The target was a beta-lactamase from Campylobacteraceae, possibly a single domain of the protein. Its binding site combined a hydrophobic loop near the N-terminus with a helical face bearing both nonpolar and charged side chains.

Target sequence: MKKITKILVFSIPIFFLGCTAQNQGVKPSATTQSGKQDSQIVQKATTNLAQICDGLSIADCAYKGDKFYNQGDFRSAIYAYDTNCARQDVNSCLKMAKMFEKGEGVSVSKAAALDIYERACYSGNTPSCKDMQRLQK

Starting nanobody (VHH): QVQLVESGGGLVQAGGSLRLSCAASGYTLSTYAMGWYRQAPGKERELVAGINRIDGTTYYADSVKGRFTISRDNAKNTVYLQMNSLKPEDTAVYYCAAQVGYIVPKYYWGQGTQVTVSS

Computed backbone of the complex, before any changes:
Amino acid sequence: MKKITKILVFSIPIFFLGCTAQNQGVKPSATTQSGKQDSQIVQKATTNLAQICDGLSIADCAYKGDKFYNQGDFRSAIYAYDTNCARQDVNSCLKMAKMFEKGEGVSVSKAAALDIYERACYSGNTPSCKDMQRLQK
Amino acid sequence: QVQLVESGGGLVQAGGSLRLSCAASGYTLSTYAMGWYRQAPGKERELVAGINRIDGTTYYADSVKGRFTISRDNAKNTVYLQMNSLKPEDTAVYYCAAQVGYIVPKYYWGQGTQVTVSS
């Protein structure tokens, strides 16, 4: 079986080393990039963004994400919000959900936005319940 | 921090069934996918089954297709692995794994539960 582990820019892999999948583009697999095309920008895009909030508190990471967002750098912003969301900062999760709805820094994904709103709603964030209901139609 | 608690392992005769459970607790707001790996003595850990909790899409290793079924209970942040028609070759420590993060995955592992299938 051949891995189609090419570039997964906005794909969400099914699991770690996805095999499978995919030749059909329905669920392909792992991504192992080896493109150091050289540029510091490429390496920065691959490594720096994943580490965009290393060592930062939740508050500092949120500030950094907001700064990138206000400058129009949505890619950097969503990486910061994703890092904070993984640390259970609900506000960053909700900002990322809006970015999934609008396709800012990522492809549009109403499914990801709905998942975020649903979990926030059930955790007591009442405004998220309205967003959840809006997307459930 | 996500914590993963596996249960349901044990000793079973070939042809039997077991059901593993893995509950993710703690801060689970962004758990994207969960699944099971296994490691037999002297072998590398291998992915057995996984499920995307957002859309329910599943993956199975070829060696378990048709015999194992992964399912989820999102309200409890729990996944299950129903293992039917067990073979001695399925003997291993089974580890639950969780992928956290929508954009940059971060992976968490359980402590493992032993499954032993006797002839």

All structures and changes in binding were predicted rather than measured. Numbering is sequential along each chain. Each step made replacements in the best binder so far, called the parent.

## Step 1: Positions 31, 59 and 104

Changing Thr31 to Ile, Tyr59 to Leu and Val104 to Ile made the predicted hold on the target far tighter. In CDR2, Leu59 lay against target Phe15 and Phe16, whereas tyrosine had lacked a stable partner. Ile31 in CDR1 gained a backbone hydrogen bond to target Arg119, and Ile104 in CDR3 kept valine's contacts with target Ala50, Tyr79 and Asp82. Covering the phenylalanines may have helped, but the pose shifted and no replacement was tested alone. All three were carried forward.

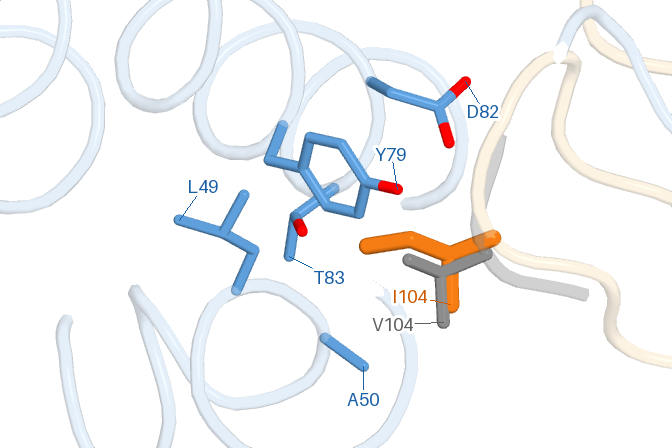
Val104 to Ile, with the old side chain gray, the new one orange, and target residues including Ala50, Tyr79 and Asp82 blue. Only one of the repeated predictions is pictured each time, with dashes for its possible hydrogen bonds; the text counts only contacts that most of the models share.

## Step 2: Positions 52, 53 and 59

With Asn52 to Asp, Arg53 to Leu and Leu59 to Tyr installed, the nanobody was predicted to be an inferior binder. The pose moved, and CDR2 lost Asn52's contact with target Phe16, Arg53's salt bridge to target Asp115 and Leu59's packing against both phenylalanines. Any of these losses could have contributed. The parent was retained.

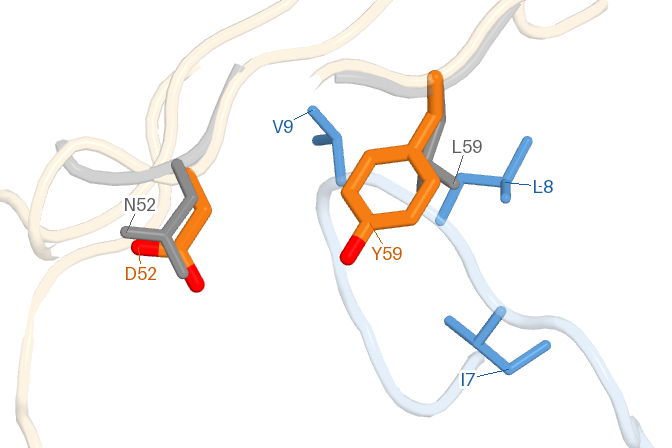
Leu59 to Tyr and Asn52 to Asp near target Ile7, Leu8 and Val9, with the old binder laid onto the new pose.

## Step 3: Position 53

Upon replacement of Arg53 by Asn, the complex was predicted to form less readily. Arginine had paired with target Asp115 and rested against target Arg119 despite their like charges. The shorter, neutral asparagine scarcely reached either in the shifted pose, suggesting that the salt bridge and packing had outweighed the repulsion. Arg53 stayed.

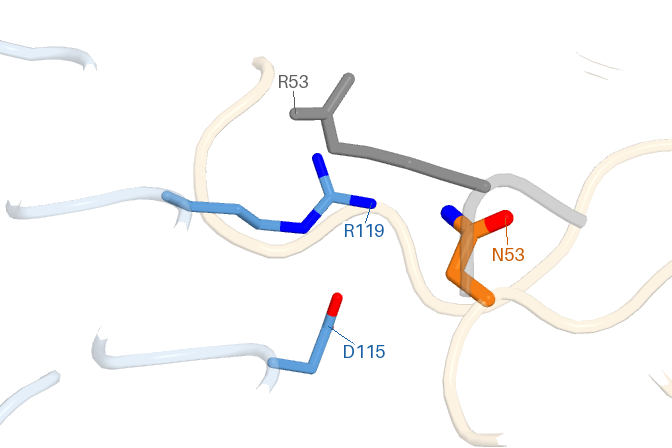
Arg53 to Asn beside target Asp115 and Arg119.

## Step 4: Positions 30, 50 and 52

Changing Ser30 to Phe, Gly50 to Phe and Asn52 to Ser left the modelled hold about the same. In CDR1, Phe30 extended serine's contact with target Cys85 across a patch including Val90, Cys93 and Ile116. Neither new CDR2 residue held a steady contact, and binder Tyr27 and Thr28 lost hydrogen bonds as the pose moved. Gains and losses may have cancelled, and the parent was kept.

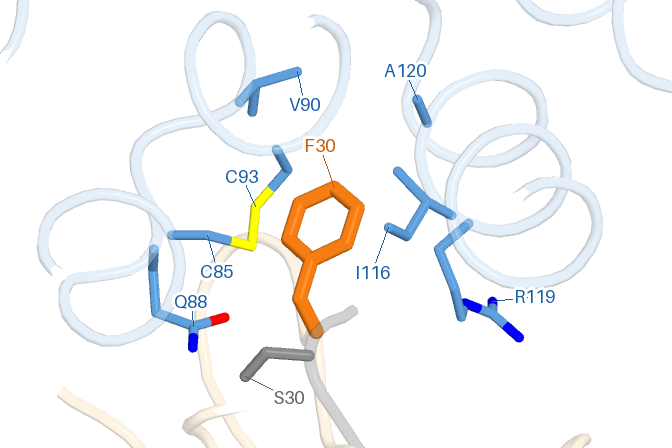
Ser30 to Phe among target Cys85, Val90, Cys93, Ile116 and Arg119.

## Step 5: Positions 28, 52 and 101

With Thr28 to Ser, Asn52 to Gly and Gly101 to Gln, predicted binding was far inferior. In the parent, Thr28's backbone had bonded to target Arg119, Asn52 had met target Phe16, and Gly101 in CDR3 had grazed target Asp82. The variant could not be placed reliably on the target, so contacts could not explain the result. It was discarded.

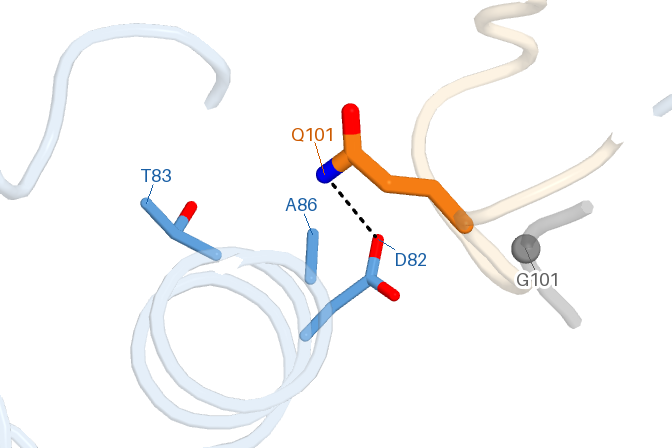
Gly101 to Gln with target Asp82, Thr83 and Ala86.

## Step 6: Position 27

After the replacement Tyr27 to Asp, the complex was expected to form far less readily. This CDR1 tyrosine had lain against target Cys85 and Gln88 and hydrogen-bonded to the Cys85 backbone. Aspartate kept only the Gln88 contact, probably because it lacks the ring's reach and a hydroxyl donor. Tyr27 was retained.

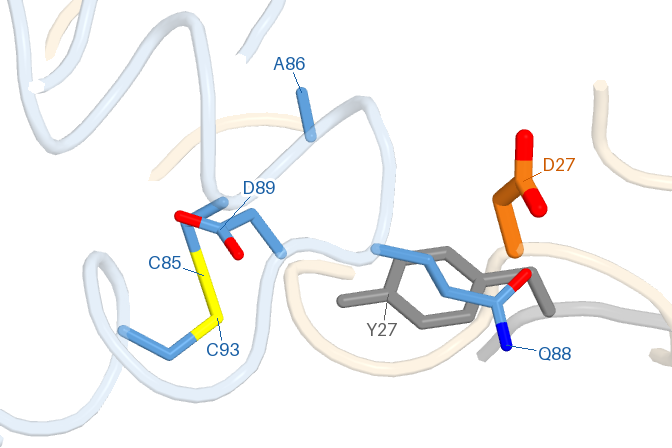
Tyr27 to Asp near target Cys85, Gln88 and Asp89.

## Step 7: Positions 34, 35 and 107

Changing Met34 to Lys, Gly35 to Gln and Tyr107 to Phe loosened the predicted hold. The two CDR1 positions had at most marginal contacts before and after. In CDR3, Phe107 lost tyrosine's packing against target Ile14, while framework Tyr37 lost contacts with target Pro13 and Phe15. Poorer engagement of the hydrophobic loop was a plausible cause, and the parent stood.

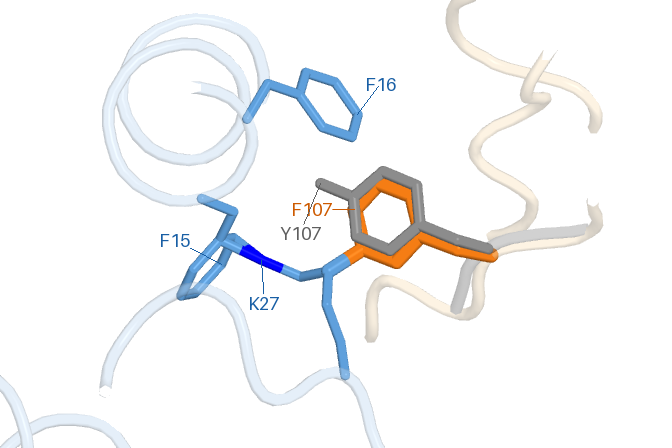
Tyr107 to Phe near target Phe15, Phe16 and Lys27, with the old binder laid onto the new pose.

## Step 8: Position 107

With Tyr107 to Met installed, the nanobody was predicted to be a superior binder. Methionine touched both target Ile14 and Phe15, where tyrosine had engaged only Ile14, so a flexible nonpolar chain may have fitted this loop better. Binder Tyr37 gained a hydrogen bond to the target Ile14 backbone, although binder Tyr102 lost one to target Asp115. Met107 was carried forward.

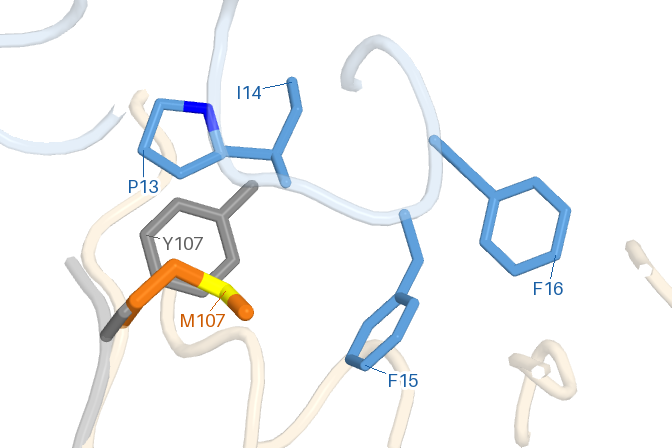
Tyr107 to Met beside target Pro13, Ile14, Phe15 and Phe16.

## Step 9: Position 106

Upon changing Lys106 to Arg, the complex was predicted to form about as readily. This CDR3 lysine had no lasting contact, whereas arginine formed a salt bridge with target Asp82 and lay against target Ala86. The cost of stripping water from the charges may have offset the new pairing. The parent was unchanged.

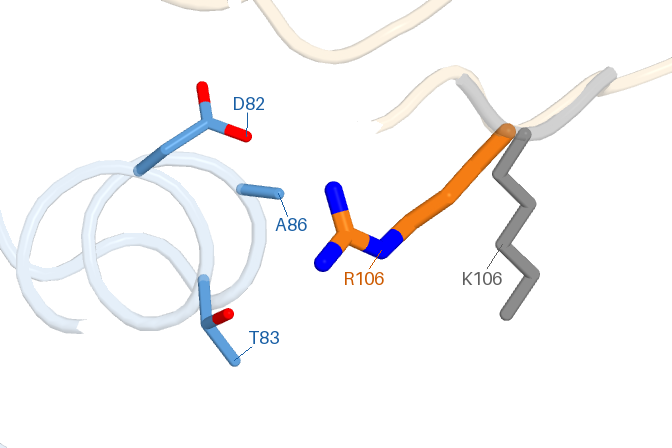
Lys106 to Arg with target Asp82, Thr83 and Ala86.

## Step 10: Positions 30, 53 and 106

Changing Ser30 to Gly, Arg53 to Asp and Lys106 to Arg tightened the computed hold. The charge reversal at 53 moved its salt bridge from target Asp115 to target Arg119, again leaving a like charge nearby. Arg106 paired with target Asp82 and this time also hydrogen-bonded to target Thr83. Gly30 gave up most of serine's packing, and CDR1 lost backbone bonds to target Arg119, but binder Tyr32 gained contacts with target Leu17 and Gly18. Arg106 alone had been neutral, so the gain presumably required at least one of the other replacements. All three entered the parent.

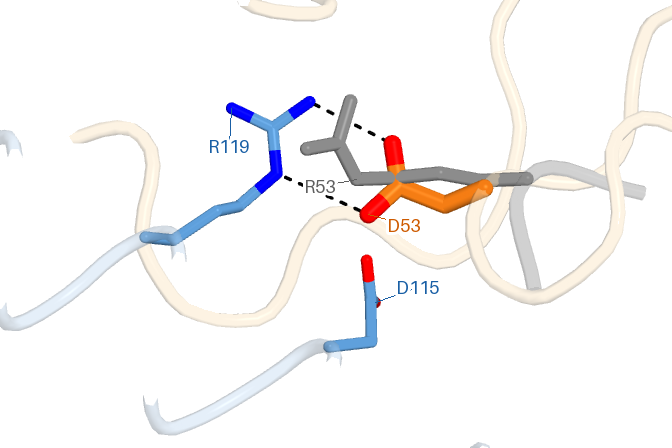
Arg53 to Asp beside target Asp115 and Arg119.

## Step 11: Position 99

With Gln99 to Val in CDR3, predicted binding was inferior. Glutamine had hydrogen-bonded to the backbone of target Phe15 and Phe16, while valine only rested against Phe15. The pose shifted, and binder Tyr32 let go of target Leu17 through Cys19. Even this greasy loop apparently needed a polar partner for its backbone, and Gln99 was kept.

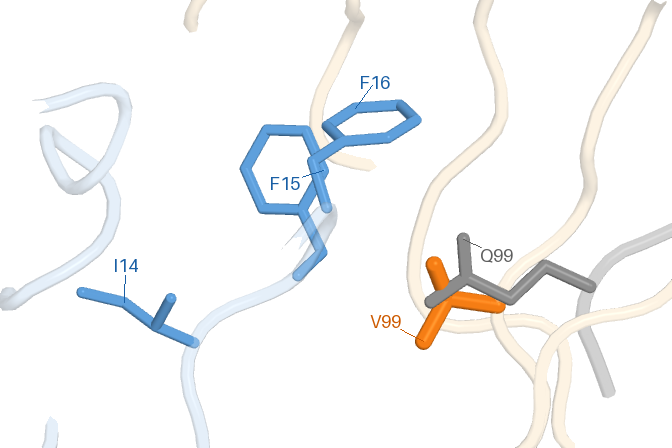
Gln99 to Val near target Ile14, Phe15 and Phe16.

## Step 12: Positions 53, 54 and 59

Upon changing Asp53 to Arg, Ile54 to Leu and Leu59 to Tyr, the complex was expected to form far less readily. Arg53 returned the salt bridge to target Asp115, and Leu54 preserved isoleucine's contacts with target Ala111, Ala112 and Asp115. Tyr59 only brushed target Phe16, where leucine had covered both phenylalanines. That loss may have mattered, but its share could not be separated. The parent was retained.

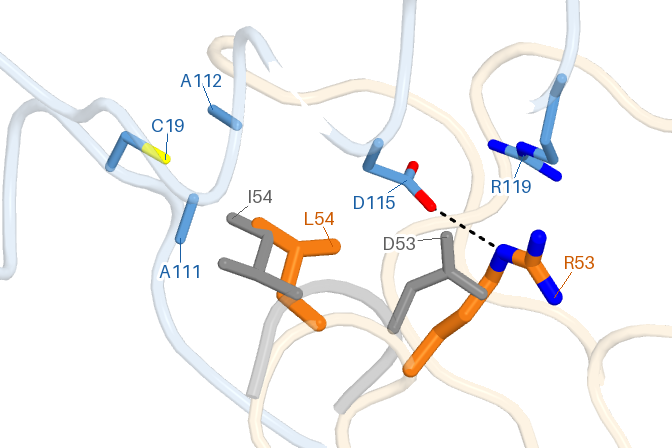
Ile54 to Leu and Asp53 to Arg with target Ala111, Ala112, Asp115 and Arg119.

## Step 13: Positions 32, 50 and 59

Changing Tyr32 to Pro, Gly50 to Val and Leu59 to Ile made the modelled hold far looser. Pro32 lost all of tyrosine's contacts along target Phe16 through Cys19, and neither Val50 nor Ile59 found a stable partner in the altered pose. Proline may have distorted CDR1, or the beta-branched residues may have fitted CDR2 poorly. None was adopted.

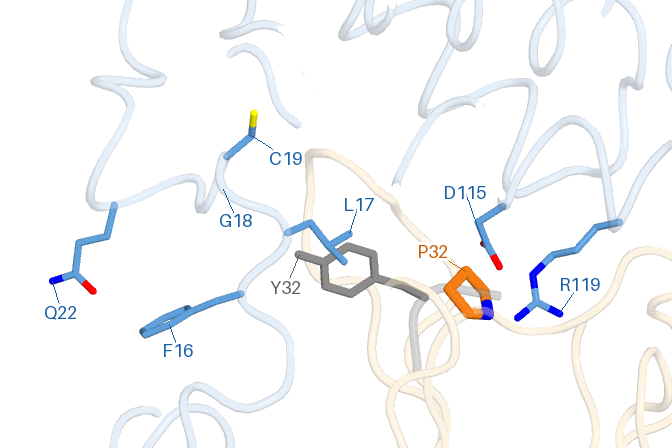
Tyr32 to Pro with target Phe16 through Cys19, Asp115 and Arg119.

## Step 14: Position 33

With Ala33 to Val installed, the nanobody was predicted to be a far inferior binder. This CDR1 alanine had nestled against target Phe15 and Phe16, but valine kept only Phe16. The pose moved, and binder Ile31 and Tyr32 lost contacts, suggesting too little room for a branched side chain. Ala33 stayed.

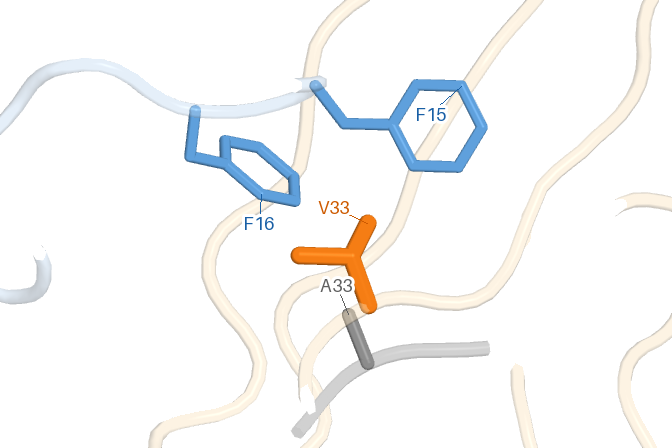
Ala33 to Val beside target Phe15 and Phe16.

## Step 15: Position 32

After the replacement Tyr32 to Phe, the complex was predicted to form about as readily. The ring still lay against target Gly18 and Cys19, but the contact with target Phe16 and the hydrogen bond to the Leu17 backbone disappeared. The hydroxyl therefore seemed dispensable. The parent was kept.

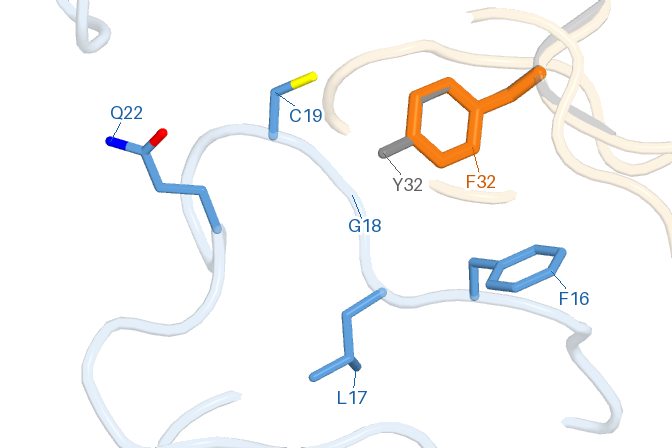
Tyr32 to Phe near target Phe16, Leu17, Gly18 and Cys19.

## What the predictions favored

The best design came from step 10 and was predicted to bind far better than the start. It carried Ser30 to Gly, Thr31 to Ile, Arg53 to Asp, Tyr59 to Leu, Val104 to Ile, Lys106 to Arg and Tyr107 to Met.

Final sequence: QVQLVESGGGLVQAGGSLRLSCAASGYTLGIYAMGWYRQAPGKERELVAGINDIDGTTLYADSVKGRFTISRDNAKNTVYLQMNSLKPEDTAVYYCAAQVGYIIPRMYWGQGTQVTVSS

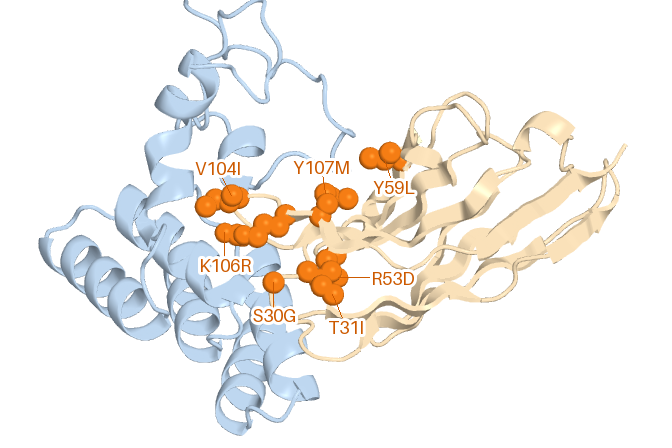
The final complex, with the target pale blue, the binder pale orange and side chains differing from the start as orange spheres.

Along the target's hydrophobic loop, the predictions favored a binder with small Ala33, flexible nonpolar Met107, an aromatic ring at 32, and Gln99 to bond with the loop's backbone. Leu59 also appeared preferred, though it was never varied alone.

On the helical face, they favored binder Tyr27 against target Cys85 and a charged residue at 53 facing target Asp115 and Arg119, best as Asp together with Gly30 and Arg106. Binder Leu29, Tyr102 and Ile103 supplied further packing but were never replaced, and the backbone of residues 102 to 104 bonded to target Asp82.

The predictions argued against added bulk at 33, aspartate at 27, a neutral residue at 53 and loss of the amide at 99. Extra contacts alone did not guarantee stronger predicted binding.